# Side-chain swaps in an antibody Fv against a Ferrovum transcriptional regulator

The starting design, an antibody Fv, sat across neighboring helices of a transcriptional regulator from Ferrovum. All structures and binding effects described here were computed, and none was measured.

Target sequence: MKPILLAYLRTLSVSQKDELAHACNTSIGYIRKACSKGQLLSPERCVLIEQISQGVVTRKDLRPDDWHLIWPEKKQDWSMPLTQGSTN

Starting design: VH: EVQLVESGGGLVQPGGSLRLSCAASGFFLSSYTINWVRQAPGKGLEWVANIIGLSGIVYYVDSVRGRFTISRDNAKNSLYLQMNSLRAEDTAVYYCARSFVSEDHYYGRVFQYWGQGTLVTVSS VL: DIQMTQSPSTLSASVGDRVTITCRASQSIYDVNAWYQQKPRKAPKLLIYKDSWSASGVPSRFSGSGSGTEFTLTISSLQPDDFATYYCQQGISQLATFGGGTKVEIK

Predicted structure:
């Protein structure tokens, strides 16, 4: 399996990986291991990864089973009036 | 209404310096990733640099690393690009653009909001 | 770096024509791409992102498809407002990269 997190990490340089891990107060090895073993990252780390990746990896991608309990304000994944739209 | 307005472009000699500004309105600049994207006359788009919202992490394209510096002033809701050691190849229209739209399911670096751009000409 | 190779560089078409523009990534970007329209002396305007999602206010004649390394933008029936330059973009890496552009001209 190649989850979007591992695909994103492959696009980063060594220094960029170190910056990500430092911002998340962890190591790249820990992040990779958690991903490969299906272990959850903390909610704080999920938000940071989403922001640093600029939405390539979302908090829903990282916590697919309980994101709605942690972030109930994001229960529906649709555009706000000024962010995106599709015509009906 | 989300708006981004660039300023500070002009004519400068090689080796010179220039500071670009991007004034944001309709959102808090510190809550979003803001990017500089440039376009040389008659050429395509090139991403230059960004600053990641809450974390404040900054990334630069290799060709400007060490010469360009992003900073922001949250009180003025403004972003700056300090450009030093300018070269002819830095001649371009510089846009600021917002890539992350919080609370939405955007994936990847999507530049939904752009300013009008400001022209930088590096010429002797 | 992920290179985005866009073709054709220039395309001549008439109002009503079906127009297809392609973009190839040097490695898989999954569905993390975007398409922009740019008119002279204007900022780019987002059309399509995440392969096939339309941005707000974009006419339904614009559609995107593809995944992995090959992506297309299709204009089903070209309108006068559509003569512009179009850019593809990958957004998976920290260093976003754009295709070289496709100028769609009258004729």

Numbering is sequential along each chain. H: and L: mark the binder's heavy and light chains, and residues without a prefix belong to the target.

The heavy chain covered Gln51 and Ile52 at the end of one helix and Gln54 in the following loop, while H:His105 reached Asp77. On the light chain, L:Tyr30 lay against Ala7, and L:Ile92 and L:Ser93 against Thr11. L:Gln94 hydrogen-bonded to Tyr8, Gln54 and the Ile52 backbone. Each trial was built on the running best and compared with it.

## CDR-H1 and CDR-L3 beside Gln54

In trial 1, H:N35T gave a poorer predicted binder. H:Asn35 had only grazed Gln54, yet with threonine there the complex could not be placed reliably. So light a contact does not explain the loss.

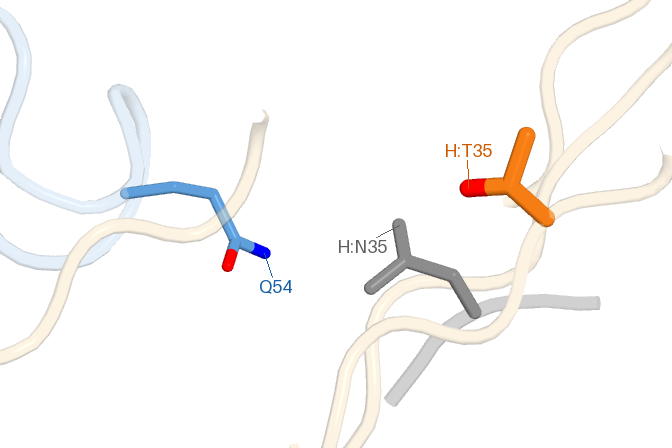
H:N35T beside Gln54, with the old side chain in gray, the new one in orange and target residues in blue. Each close-up shows one of several predicted models, with close polar atoms joined by dashes; some don't hold up in repeat predictions, and the text doesn't count them.

Trial 2, H:N35G, was also a predicted loss, again with an uncertain binding mode. Since neither a branched side chain nor the absence of one could replace it, the asparagine may have supported the surrounding loops. It was retained.

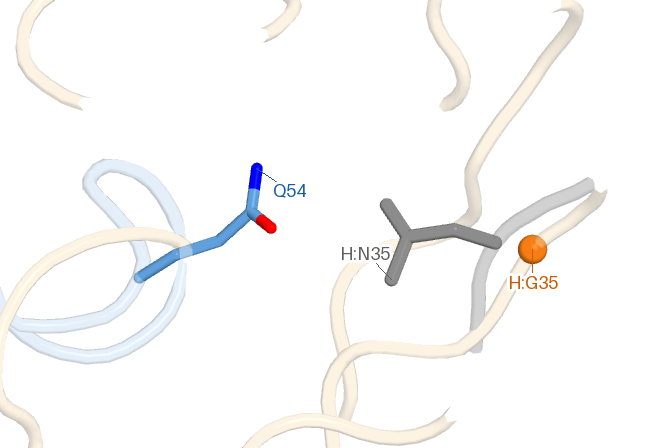
H:N35G near Gln54, with the variant laid onto the earlier design's pose.

L:Q94I made the Fv a poorer predicted binder in trial 3. The glutamine had rested on Leu12 and hydrogen-bonded to Tyr8, Gln54 and the Ile52 backbone. An isoleucine side chain cannot form such bonds, which may be why no dependable pose emerged.

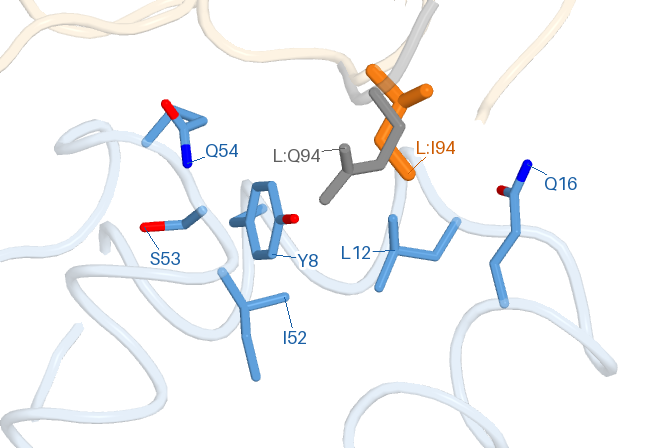
L:Q94I among Tyr8, Leu12, Ile52 and Gln54.

## The rim and the light-chain face

Trial 4 combined H:I57S/H105G and left predicted binding about the same. Position 57 lost its packing on Ile52, and position 105 gave up its packing and backbone hydrogen bond at Asp77, only brushing Ser79. The Fv shifted, and L:Gln94 released Tyr8 and the Ile52 backbone. These contacts appeared dispensable, but neither swap was kept.

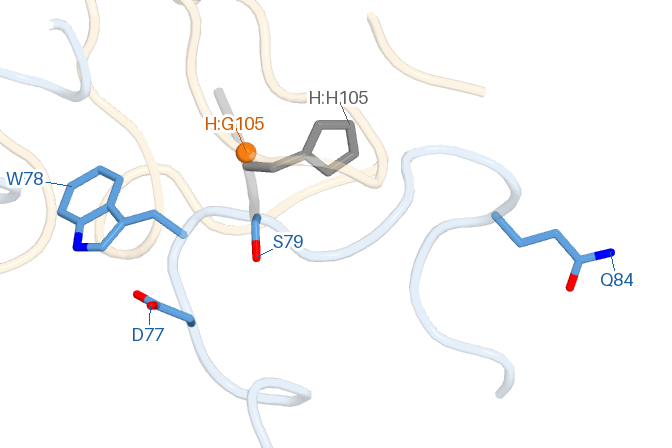
H:H105G near Asp77, Trp78 and Ser79.

A predicted loss followed L:I92V in trial 5. The isoleucine had packed against Thr11, whereas the valine variant had no trustworthy pose. Valine is only one carbon smaller, suggesting that this position needed enough nonpolar bulk to reach the helix.

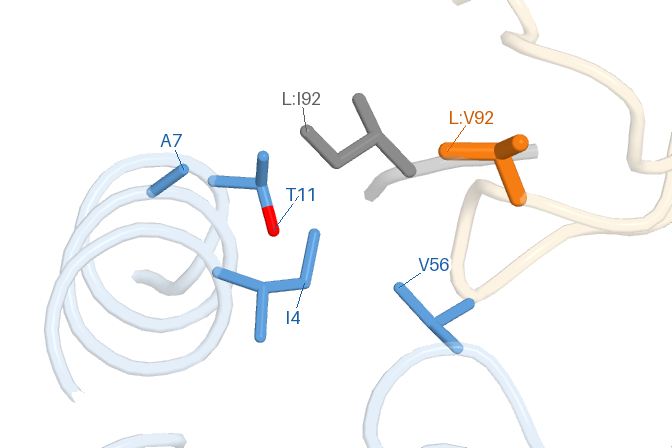
L:I92V facing Ala7, Thr11 and Val56.

H:G108R, in trial 6, brought no clear predicted change. The glycine had lightly touched Gln54, Gly55 and Val56, while the arginine formed a salt bridge with Asp61 in a shifted pose. L:Gln94 gained a bond to Gln16 but lost those to Tyr8 and the Ile52 backbone. The gains and losses may have canceled, and glycine stayed.

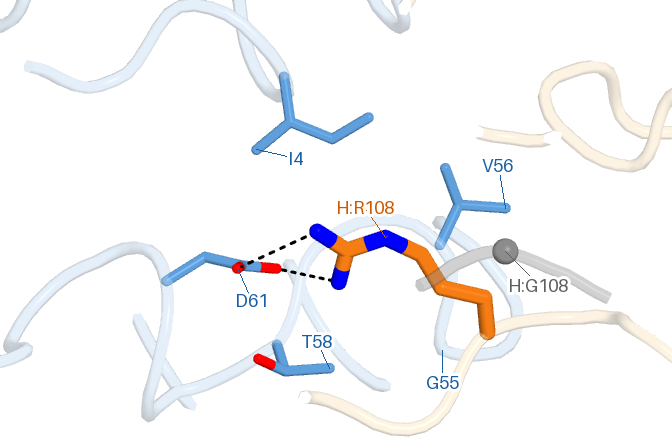
H:G108R near Gly55, Val56 and Asp61, with the old binder laid onto the new pose.

Predicted binding was similarly unmoved by L:W53H in trial 7. The tryptophan had leaned on Gln84 near the target's C terminus, but the smaller histidine found no lasting partner and the pose shifted. That outlying contact probably contributed little.

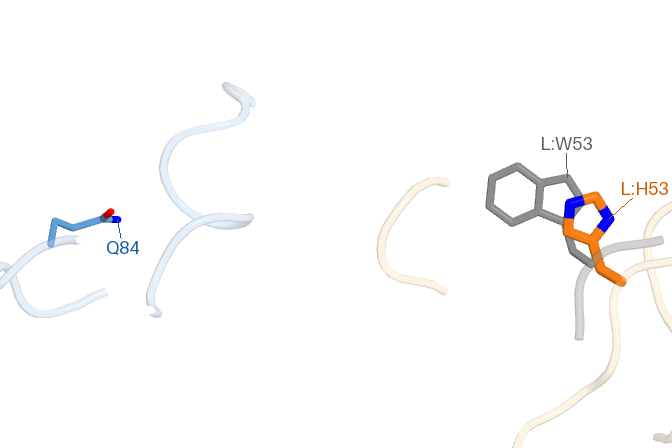
L:W53H beside Gln84.

Trial 8 tested H:I57T, which was neither a predicted gain nor a loss. Like serine, threonine failed to maintain the packing on Ile52. As the Fv moved, H:Thr33 gained a hydrogen bond to Gln54, while L:Tyr30 left Ala7 and L:Gln94 lost its bonds to Tyr8 and the Ile52 backbone. The starting design remained the running best.

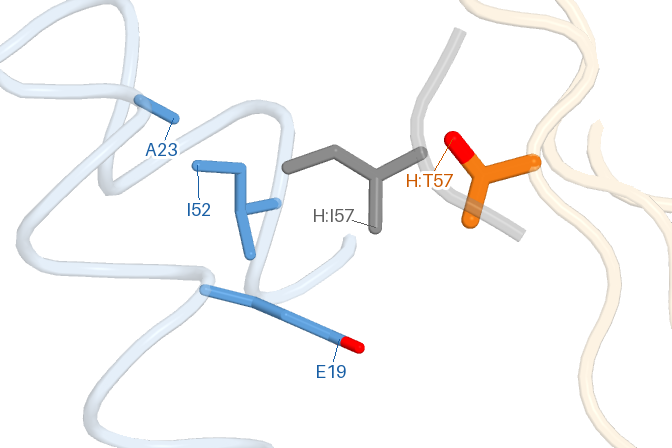
H:I57T near Glu19, Ala23 and Ile52.

## Around the Gln51–Val56 segment

In trial 9, H:S55T/S99N produced a better predicted binder. H:Ser55 had scarcely met Ile52, whereas the threonine, with its added methyl group, packed on Gln51. H:Asn99 preserved the serine's hydrogen bond to Gln54. In the shifted pose, H:Thr33 also bonded to Gln54, L:Ile92 reached Val56, and H:Arg109 replaced L:Gln94 at the Ile52 backbone. Neither swap was tested alone, so the gain belonged to the pair, and both were carried forward.

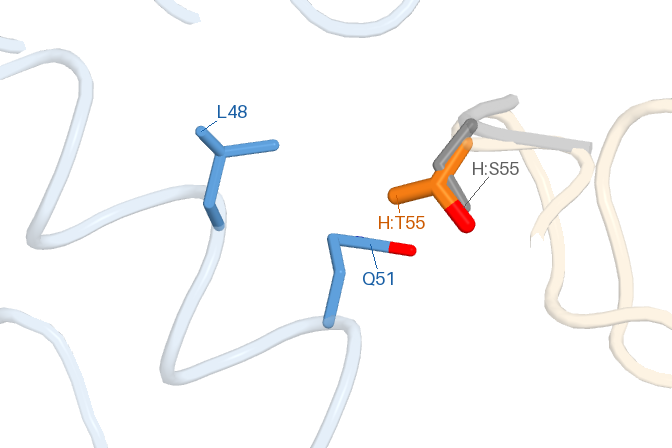
H:S55T near Leu48 and Gln51, with the old binder laid onto the new pose.

Trial 10 introduced L:V32F, for a predicted gain. The valine had made no consistent contact, but the longer phenylalanine packed against Val56, probably covering nonpolar surface that had been out of reach. L:Tyr30 also gained packing on Ile4, and H:Tyr106 on Glu50. This design became the running best.

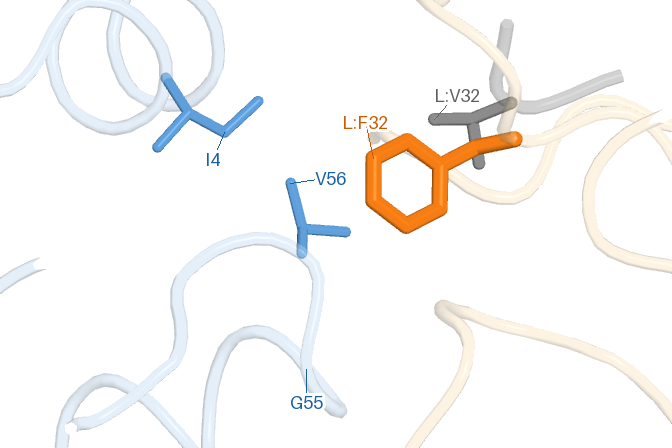
L:V32F facing Ile4, Gly55 and Val56.

With H:T33N in trial 11, predicted binding held roughly level. Asparagine kept the threonine's hydrogen bond to Gln54 and also packed against it. Other heavy-chain residues gained contacts with Gln51 but lost packing on Gln16 and Glu50. Either small polar side chain seemed adequate, and threonine was retained.

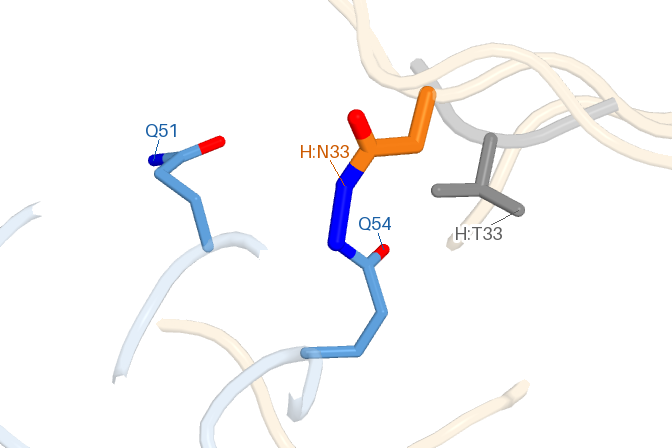
H:T33N beside Gln51 and Gln54.

The H:G108N variant of trial 12 was a poorer predicted binder. In the running best, H:Gly108 now formed a backbone-to-backbone hydrogen bond with Gln54, which asparagine reduced to a glancing contact. The pose shifted, and H:Tyr106 left Glu50, Gln54 and Gly55 for Thr58 and Trp78. A side chain apparently obstructed this close approach. Arginine had been tolerated earlier, but in a design that lacked the bond.

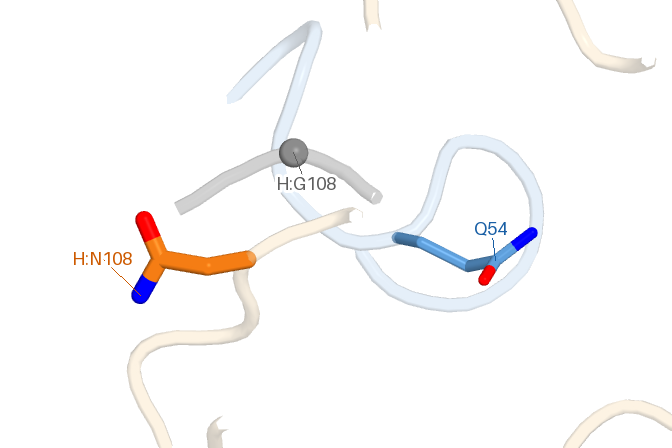
H:G108N beside Gln54, with the old binder laid onto the new pose.

## The N-terminal helix and adjoining heavy-chain loops

L:Y30F made little predicted difference in trial 13 and was not adopted. Phenylalanine packed on Ile4 and Ala7 just as tyrosine had, implying that the ring supplied the contact and the hydroxyl added little.

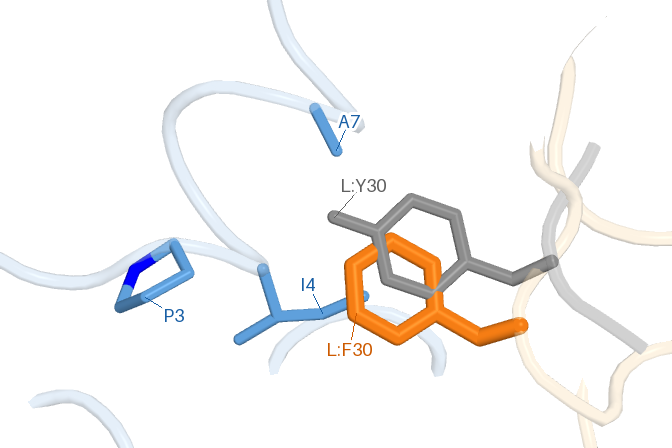
L:Y30F against Pro3, Ile4 and Ala7.

Trial 14, L:I92F, yielded a better predicted binder and a new running best. The phenylalanine kept the isoleucine's contacts with Thr11 and Val56 and extended them to Ala7 and Tyr8. H:Arg109 gained a hydrogen bond to Tyr8, L:Phe32 met Gly55, and H:Tyr106 packed on Gln51. Together with the valine result, this suggested that the surface between the helix and Val56 favored a large hydrophobic side chain.

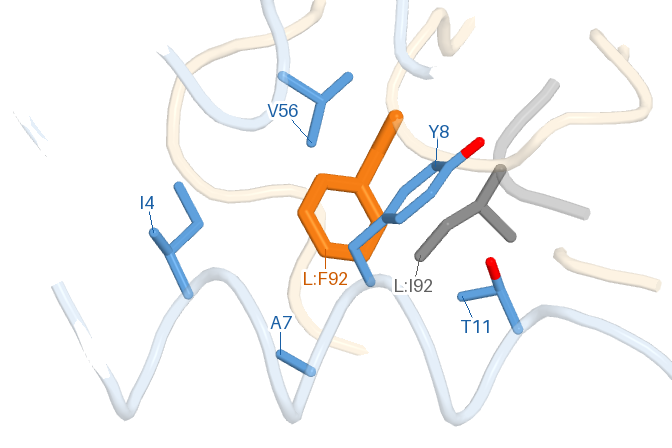
L:I92F among Ala7, Tyr8, Thr11 and Val56.

H:G108T caused a large predicted loss in trial 15. The backbone hydrogen bond with Gln54 again gave way to a faint contact, and the Fv moved. H:Thr33 lost its bond to Gln54, and H:Tyr106 came away from Gln51 and Gln54. Threonine branches next to the backbone and may have fitted this tight spot especially badly, although it was tested in a different background from asparagine.

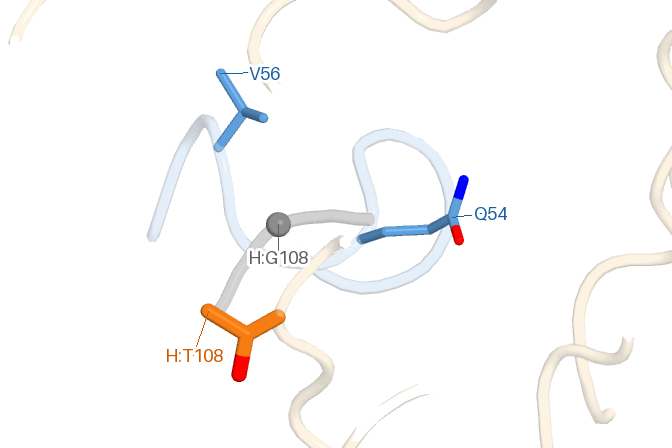
H:G108T near Gln54 and Val56.

In trial 16, H:I52N was about as good a predicted binder as the running best. Packing on the target's Ile52 was exchanged for a hydrogen bond to Gln51. H:Ile57 also left Ile52, while H:Leu54 gained packing on Gln51. The polar and nonpolar arrangements seemed comparable, and isoleucine was kept.

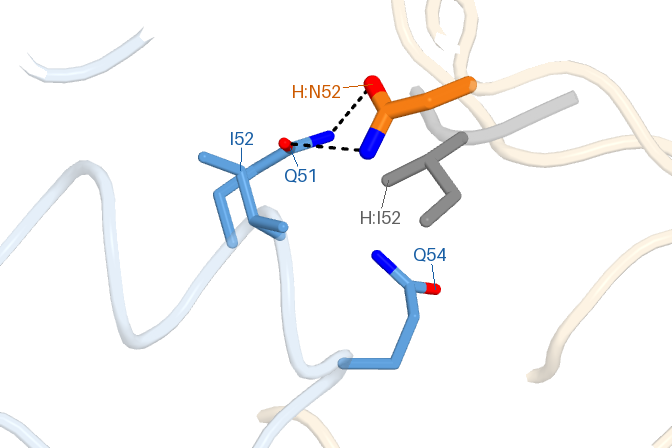
H:I52N near the target's Gln51, Ile52 and Gln54.

Trial 17 paired H:Y107P with L:S54L and gave a predicted loss, so neither was retained. H:Tyr107 had only skimmed Gln54 and Met80, and neither the proline nor either residue at L:54 held a target contact. Elsewhere, H:Asp104 lost its backbone hydrogen bond to Lys74 and approached the like-charged Asp77, and H:Thr33 lost its bond to Gln54. Proline may have distorted CDR-H3, but the two swaps were not separated.

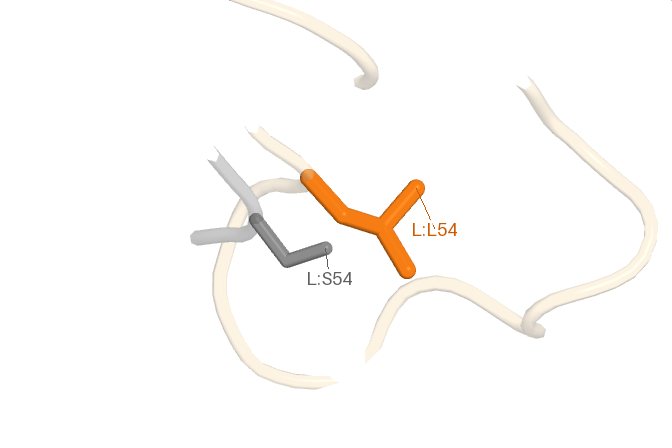
L:S54L, with no target residue close enough to be drawn.

## The resulting complex

The best design overall came from trial 14 and carried H:S55T/S99N and L:V32F/I92F. It was a far better predicted binder than the starting design, with a confidently modelled interface.

Final design: VH: EVQLVESGGGLVQPGGSLRLSCAASGFFLSSYTINWVRQAPGKGLEWVANIIGLTGIVYYVDSVRGRFTISRDNAKNSLYLQMNSLRAEDTAVYYCARNFVSEDHYYGRVFQYWGQGTLVTVSS VL: DIQMTQSPSTLSASVGDRVTITCRASQSIYDFNAWYQQKPRKAPKLLIYKDSWSASGVPSRFSGSGSGTEFTLTISSLQPDDFATYYCQQGFSQLATFGGGTKVEIK

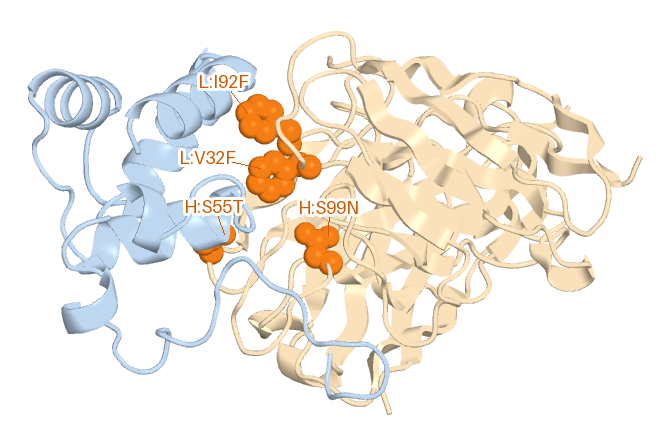
The whole final complex, with the target in pale blue, the binder in pale orange and side chains that differ from the start as orange spheres.

## What the target favors

The predictions favored large hydrophobic side chains over Val56 and the N-terminal helix. L:Phe32 covered Gly55 and Val56, and L:Phe92 spanned Ala7, Tyr8, Thr11 and Val56. Either tyrosine or phenylalanine served at L:30, against Ile4 and Ala7.

Around Gln54, they favored small polar partners, namely threonine or asparagine at H:33 and asparagine at H:99, the latter tested only alongside H:Thr55. Glycine at H:108 allowed the backbones to meet, with H:Tyr106 packed alongside and H:Arg109 bonded to Tyr8 and the backbone of Ile52 and Ser53. H:Asn35 and L:Gln94 were best left in place, whereas H:52, H:57, H:105 and L:53 tolerated the swaps tried without predicted benefit.

The predictions argued against shrinking L:92, making L:94 nonpolar, combining H:Pro107 with L:Leu54, and adding a side chain at H:108 once its backbone had engaged Gln54.